# Mutating a minibinder against human Cadherin-23

The target is a cadherin domain of human Cadherin-23.

Target sequence: HFFDTYLLISEDTPVGSSVTQLLAQDMDNDPLVFGVSGEEASRFFAVEPDTGVVWLRQPLDRETKSEFTVEFSVSDHQGVITRKVNIQVGDVNDNAPTF

Starting binder sequence: SLEEKLRERAYKLFKEQGLDVKKEEDPGLGYSLVLSAPNLGKSYISFYIIFGPKRSPESIVRVLERIAEVYPPEEVEKMKKVVEEFKEFVKELQ

Folding the sequences together gives this model.
């Protein structure tokens, strides 16, 4: 398993912030390499190939796009598996506490 | 700077092999390269290679070696050539 099915991040998340870390384990302890598939996903998110840390590359705007389905890849020398992560963009007012 | 020299050398090596590489400089990631590998003929996988101040030359070599181990068969020999030459460059810096 290298991620949950979705992630919630605030639209105010600064560009250059890490937003999650993909976790994966190879049964044979082979090195793993993380990547991002797709043009839109790669414009908004980068993943460190060795650690699986995901970074935000572009500003988020919930009114323009409130949701991403990002296909991350995990590669070893046996093959490539992909997982789709649903990334929800939260309104800054979504977290307002009340009394 | 060392990270700029390392990125520039790697960039040149990728370009010499005809691999699809782009220079990037992003907040948080710093100097990086985006290497686009073909995947399923319709899309590509982007590998981000980070040259920032928190990355040693040896760690960058290890990342390149890991990518080469998983690189598509059609281009893996090109990737291995880049790794070999980048390792030599790193040795020369030491």
């Amino acid at each position: 398993h290298f991620f949950d099915t979705y992630l919630l991040i605030s639209e105010d998340t600064p560009v250059g912030s890490s937003v999650t870390q993909l976790l994966a384990q190879d049964m044979d302890n082979d090195p793993l390499v993380f990547g991002v598939s797709g043009e839109e996903a790669s414009r908004f998110f980068a993943v460190e190939p060795d650690t699986g840390v995901v970074w935000l590359r572009q500003p988020l705007d919930r009114e323009t796009k409130s949701e991403f389905t990002v296909e991350f890849s995990v590669s070893d020398h046996q093959g490539v598996i992909t997982r789709k992560v649903n990334i929800q963009v939260g309104d800054v007012n979504d977290n307002a506490p009340t009394f | 700077s060392l990270e700029e020299k390392l990125r520039e050398r790697a960039y040149k090596l990728f370009k010499e092999q005809g691999l699809d590489v782009k220079k990037e400089e992003d907040p948080g990631l710093g100097y990086s390269l985006v290497l686009s590998a073909p995947n399923l003929g319709k899309s590509y996988i982007s590998f981000y290679i980070i040259f920032g101040p928190k990355r040693s030359p040896e760690s960058i070599v290890r990342v390149l070696e890991r990518i080469a181990e998983v690189y598509p068969p059609e281009e893996v020999e090109k990737m291995k050539k880049v790794v070999e030459e980048f390792k030599e460059f790193v040795k020369e810096l030491q």

All structures and binding outcomes described here are computed predictions, and none comes from a measurement.

## The binder's loop at position 28 and its third strand

Round 1 makes the mutation G28S in the starting design, and predicted binding is reduced. The binder's Gly28 sits in a loop and only grazes the target's Gly16 and Trp55. With serine there, the binder cannot be placed reliably on the target, so there are no new contacts to inspect. A small polar side chain may restrict the loop while offering little packing in return, but the contacts do not establish a cause. The starting design remains the current lead.

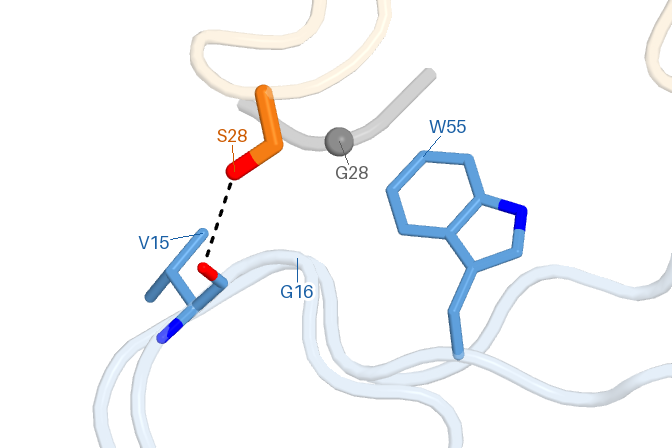
G28S is shown with the old residue in gray, the new side chain in orange, and the target's Val15, Gly16 and Trp55 in blue. Dashes in these pictures mark polar contacts in a single prediction; the text counts only contacts that most of the models share.

Round 2 tries Y48E, which ranks lower than the current lead. Tyr48, on the binder's third strand, lies against the target's Ala46 and Arg57 and hydrogen bonds to Arg57 and the backbone of Ser42. The glutamate variant has no dependable modelled arrangement. Although glutamate could in principle pair with the arginine, the result suggests that charge is a poor substitute for an aromatic ring here. Tyrosine stays.

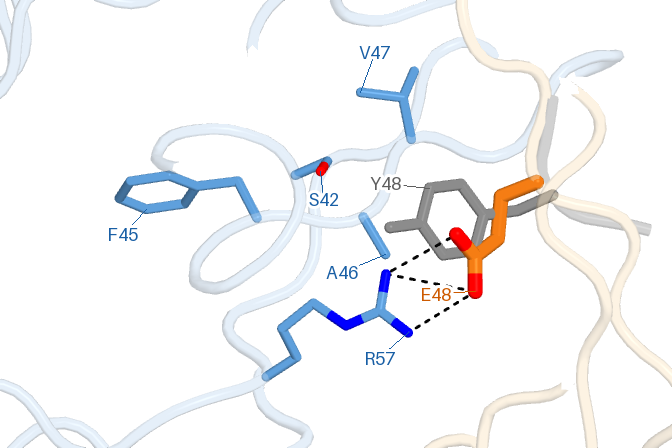
Y48E is shown beside the target's Ser42, Phe45, Ala46, Val47 and Arg57.

Round 3 tries Y48W, and the modelled interface improves greatly. Tryptophan gives up the tyrosine's hydrogen bonds but still rests against the target's Ala46 and Arg57. Elsewhere, the binder's Tyr44 gains a backbone hydrogen bond to the target's Ser37. Taken with the glutamate result, this suggests that the site rewards a broad, flat surface, able to cover an alanine methyl group and the flank of an arginine, more than it rewards polar groups. Y48W is carried forward in the new lead.

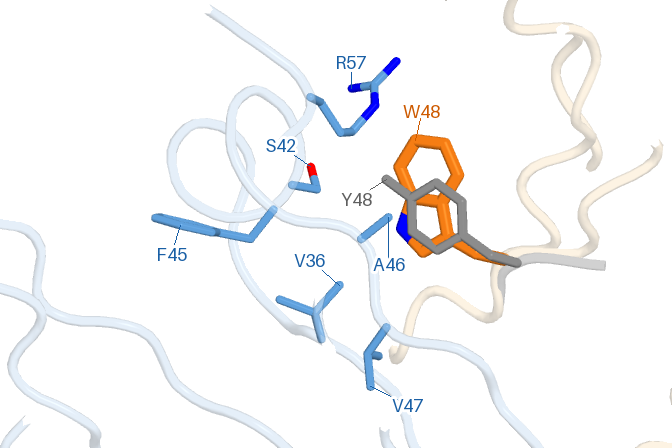
Y48W appears among the target's Val36, Ser42, Phe45, Ala46, Val47 and Arg57.

In round 4, I50K is predicted to diminish binding sharply. The binder's Ile50, further along the same strand, makes only glancing contact with the target's Glu48. Lysine might seem a natural partner for that acid, yet the variant yields no trustworthy complex. One possibility is that this position, near the target's Trp55, needs a nonpolar group, since a charged amine is costly to shield from water. The mutation is dropped.

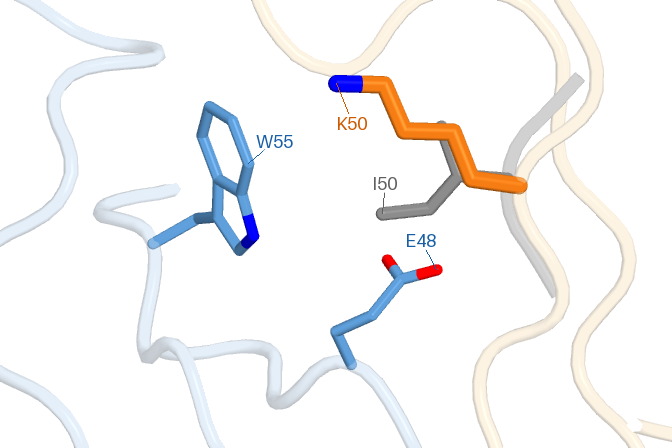
I50K is shown next to the target's Glu48 and Trp55.

## Around the target's Glu48, Pro49 and Asp50

Round 5 introduces R55Y, and computed binding goes down. From a binder loop, Arg55 forms salt bridges with the target's Glu48 and Asp50. Tyrosine manages only a hydrogen bond to Glu48. The likely cost is the loss of a positive charge facing these acids, which a neutral hydroxyl cannot replace. The current lead keeps its arginine.

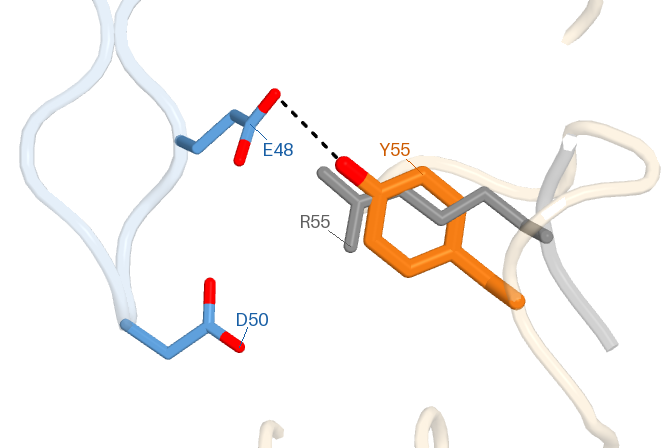
R55Y is drawn with the target's Glu48 and Asp50.

With V63N in round 6, the modelled interface deteriorates severely. Val63, on the binder's second helix, nestles against the target's Pro49 and Asp50. The asparagine variant cannot be positioned with confidence. Asparagine is similar in size to valine but polar, so it probably makes a poor neighbor for the proline ring and may leave its amide without hydrogen bond partners. Valine is retained.

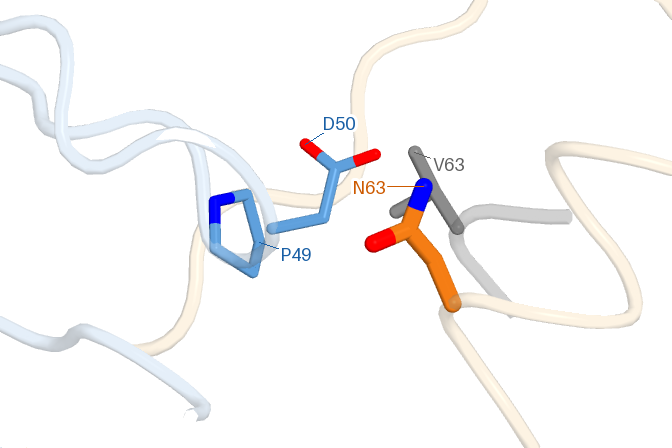
V63N is shown with the target's Pro49 and Asp50.

Round 7 tests R66Y, and predicted binding is essentially unchanged. In the current lead, Arg66 on the same helix touches the target's Pro31, Val33 and Asp50 and hydrogen bonds to the Asp50 backbone. Tyrosine keeps only the contact with Pro31. Either the other interactions contribute little or the ring's fit against proline makes up for them. With no advantage predicted, the mutation is not kept.

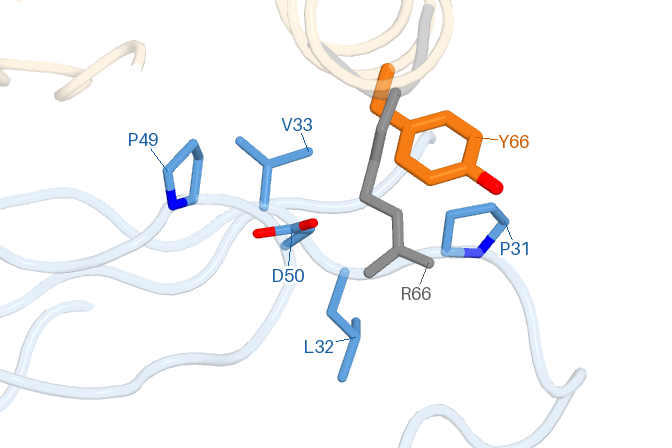
R66Y appears alongside the target's Pro31, Leu32, Val33, Pro49 and Asp50.

## The third strand and the neighboring helix

Round 8 combines I45R/W48Y, and the variant ranks far lower. In the current lead, the binder's Ile45 lies against the target's Gly35 and Val80, while its Trp48 covers the target's Ala46 and Arg57. No reliable placement emerges for the double mutant. Returning to tyrosine undoes the favorable mutation of round 3, which plausibly explains some of the drop. A long, charged arginine may also suit the nonpolar patch at position 45 poorly, but its effect is not isolated. Neither mutation is kept.

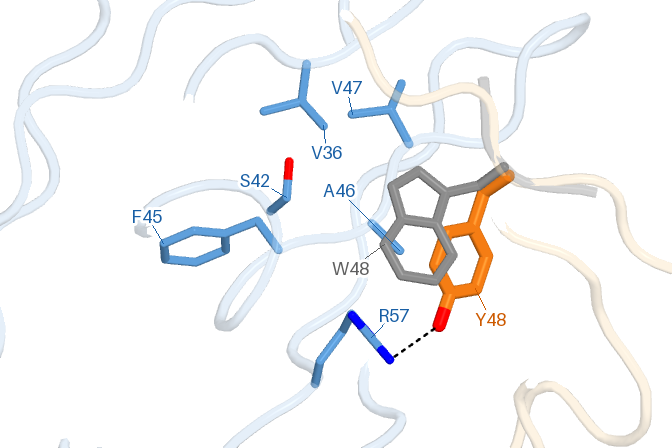
W48Y is shown among the target's Val36, Ser42, Phe45, Ala46, Val47 and Arg57.

Round 9 pairs I45L/F47Y, and computed binding stays about level. Before the change, the binder's Ile45 contacts the target's Gly35 and Val80, and its Phe47 lies along the target's Val33, Phe34 and Gly35. Afterward the binder sits differently. Its Leu45 just brushes the target's Val36, Ser37 and Gly38, while its Tyr47 makes a backbone-to-backbone hydrogen bond with the target's Val36 and rests against Gly38, Glu39 and Ser42. The backbone hydrogen bond from binder Tyr44 to target Ser37 disappears.

Even conservative substitutions can therefore move a modelled strand along its partner, here apparently exchanging one set of contacts for another of similar worth. The current lead stands.

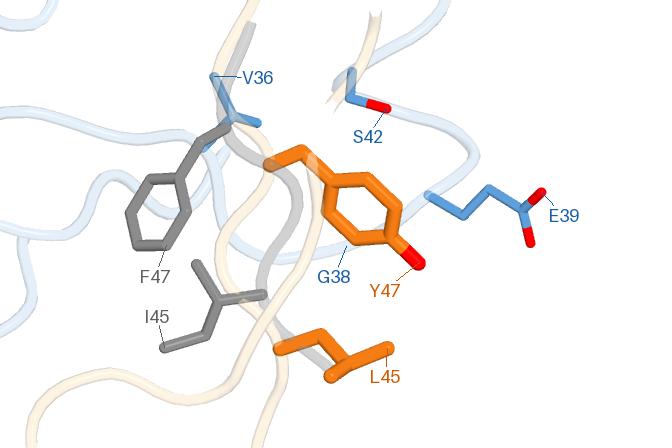
I45L/F47Y is shown with the old binder laid onto the new pose, near the target's Val36, Gly38, Glu39 and Ser42.

Round 10 pairs I50F/S59R, which is predicted to boost binding substantially. Where the binder's Ile50 hardly reached the target's Glu48, Phe50 presses against both Glu48 and Trp55. On the binder's second helix, Ser59 had no lasting contact with the target, whereas Arg59 forms salt bridges with Glu48 and Asp50. The binder's Arg55 loses its own bridge to Asp50, so the new arginine partly takes over an existing role.

Both changes make chemical sense, as one brings an aromatic ring to a tryptophan and the other brings positive charge to an acidic patch. Because they arrive together, the gain cannot be assigned to either alone. Both enter the new lead.

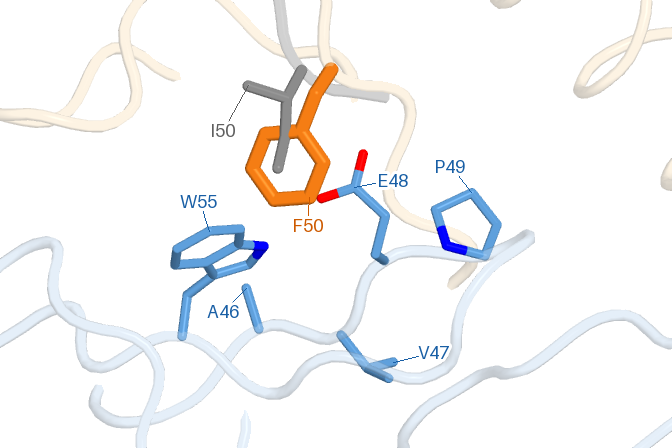
I50F is drawn with the target's Ala46, Val47, Glu48, Pro49 and Trp55.

In round 11, F50K sends computed binding steeply down. Lysine still touches the target's Trp55, but it loses the phenylalanine's packing against Glu48 and forms no salt bridge in its place. Lysine has now fared much worse than both isoleucine and phenylalanine, which supports the inference that binder position 50 needs a nonpolar side chain despite the nearby acid. This comparison does not reveal how much phenylalanine adds over isoleucine. Phe50 stays.

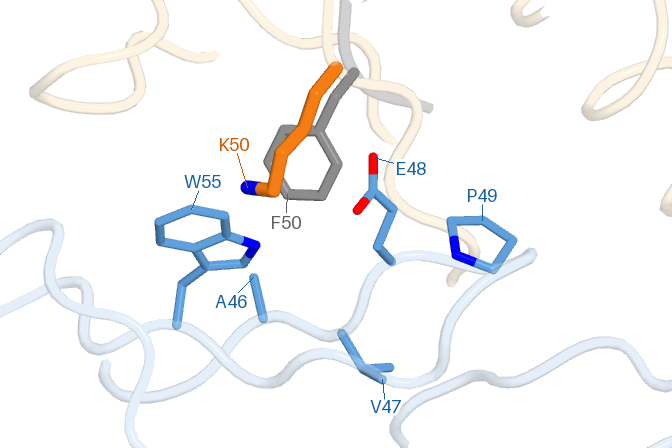
F50K is drawn with the target's Ala46, Val47, Glu48, Pro49 and Trp55.

## The loop facing the target's Val15, Gly16 and Trp55

Round 12 makes L29V, and predicted binding is reduced. The binder's Leu29 reaches from its loop to the target's Gly16 and Trp55, and valine touches the same residues, so the contact partners alone do not explain the loss. Valine is shorter and branches closer to the backbone, and it may fill the space less snugly. The current lead keeps leucine.

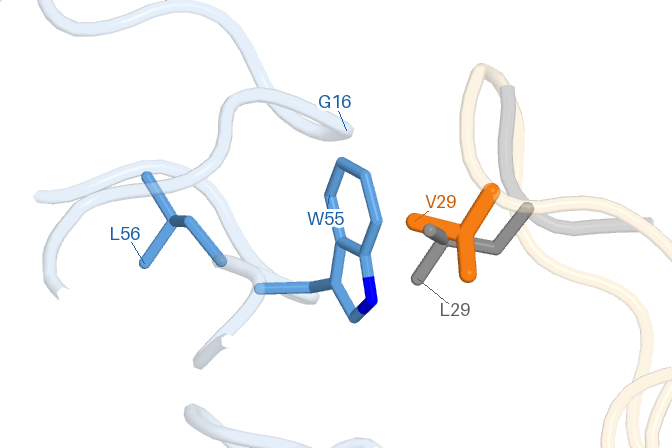
L29V is shown near the target's Gly16, Trp55 and Leu56.

Round 13 makes G28Y, and the design ranks higher. The binder's Gly28 has no persistent target contact in the current lead, while Tyr28 leans on the target's Val15. Elsewhere, binder Phe50 gains contact with target Pro49, and binder Ile45 loses contact with target Val80.

The serine result in round 1 might have suggested that this position requires glycine. A reading that fits both mutations is that a side chain pays off when it is large enough to offer Val15 a nonpolar surface, although the two were tested in different backgrounds. G28Y is carried forward.

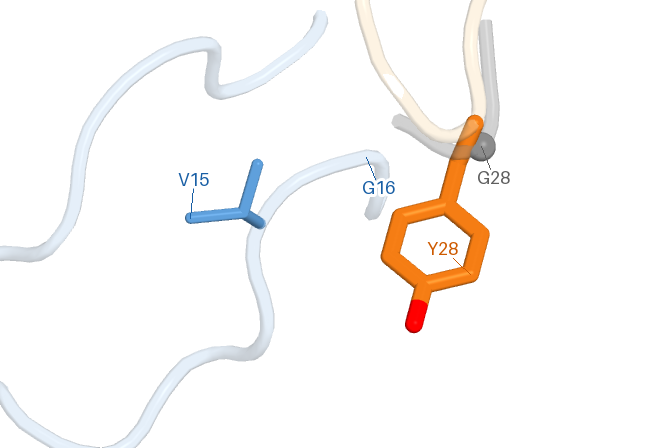
G28Y appears beside the target's Val15 and Gly16.

With L29A in round 14, the modelled interface deteriorates markedly. Leucine's contacts with the target's Gly16 and Trp55 vanish, and alanine finds no stable replacement. The binder's Tyr28 picks up the target's Gly16 and its Ile45 regains the target's Val80, but these adjustments do not compensate. With valine costly and alanine much more so, position 29 appears to depend on nonpolar reach. Leucine is retained.

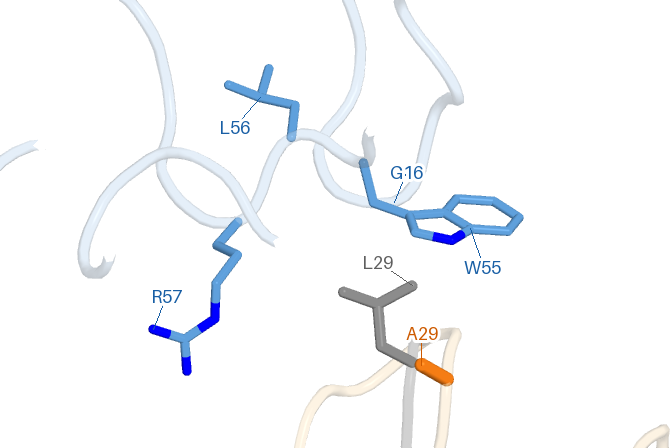
L29A is shown near the target's Gly16, Trp55, Leu56 and Arg57.

## The loop after the third strand, and the second helix

Round 15 tests P53K, which ranks about the same as the current lead. Neither proline nor lysine at this binder loop position holds a contact with the target. The added positive charge is presumably too far from the target's acids to matter, and the mutation is not adopted.

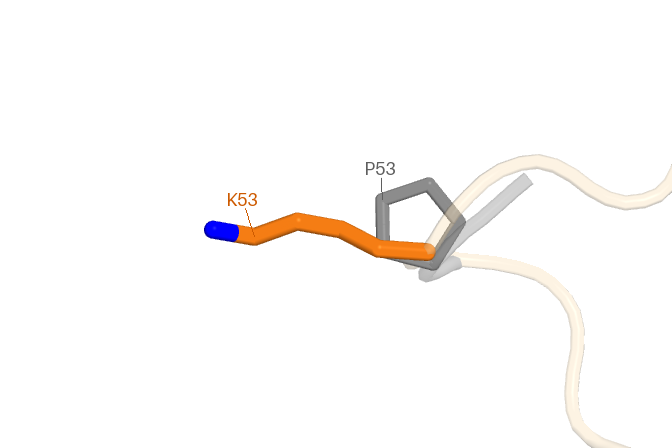
P53K is shown on the binder, with no target residue close enough to be drawn.

Round 16 combines R55W/V70W, and computed binding goes down. At binder position 55, a salt bridge with the target's Glu48 gives way to tryptophan packing against Glu48 and Asp50. On the second helix, the binder's Val70 contacts the target's Val33, Ser75 and Asp76, whereas Trp70 contacts Ser75 and Val80. Further away, the target's Gly16 exchanges binder Leu29 for Tyr28, and binder Phe50 loses the target's Trp55.

Removing the charge at position 55 echoes round 5, and the bulk at position 70 may disturb the fit, but their separate effects are unknown. Both mutations are dropped.

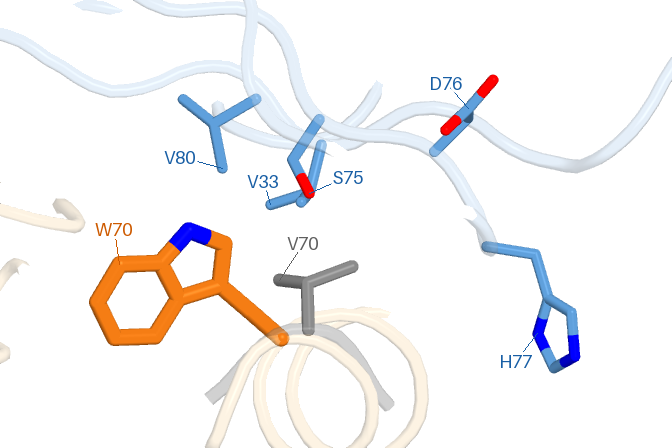
V70W is drawn with the target's Val33, Ser75, Asp76, His77 and Val80.

## The interface as a whole

The highest-ranked design is the lead from round 13, which carries G28Y/Y48W/I50F/S59R. Its predicted binding is greatly improved over the start, and its interface is modelled with confidence.

Final binder sequence: SLEEKLRERAYKLFKEQGLDVKKEEDPYLGYSLVLSAPNLGKSYISFWIFFGPKRSPERIVRVLERIAEVYPPEEVEKMKKVVEEFKEFVKELQ

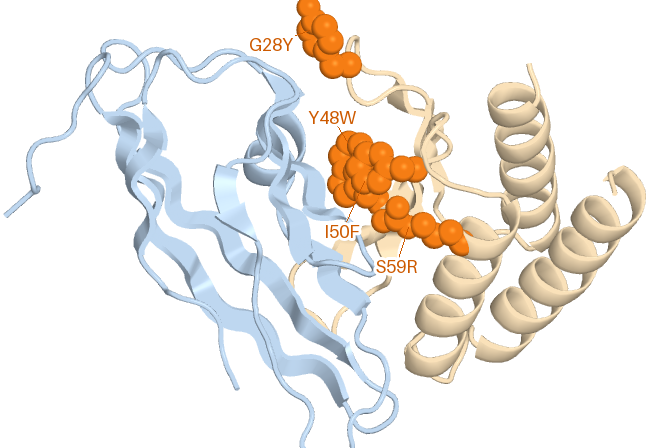
The whole final complex is shown with the target in pale blue, the binder in pale orange, and the side chains that differ from the start as orange spheres.

The predictions favor a binder whose third strand joins backbone hydrogen bonding with nonpolar packing. The binder's Ser46 and Tyr44 make backbone hydrogen bonds with the target's Val36 and Ser37, its Ile45 meets the target's Gly35 and Ser73, and its Phe47 lies along the target's Val33 to Gly35. Tryptophan is the preferred residue of those tried at position 48, against the target's Ala46 and Arg57. Position 50 favors a nonpolar side chain, with phenylalanine reaching the target's Glu48, Pro49 and Trp55.

Around this strand, the models favor tyrosine at binder position 28 against the target's Val15, and the full length of leucine at position 29 against Gly16 and Trp55. The binder's compact Val63 and Val70 rest against the target's Pro49 and Val33 regions, respectively. Arginines at binder positions 55 and 59 complement the acidic patch of Glu48 and Asp50, while the binder's Glu24 and Asp26, which are never varied, pair with the target's Arg57. Binder positions 53 and 66 tolerate the substitutions tried.

The predictions disfavor glutamate at binder position 48 and lysine at 50, even with an opposite charge nearby on the target. They also weigh against serine at 28, a shorter side chain at 29, a polar amide at 63, and trading the positive charge at 55 for an aromatic ring.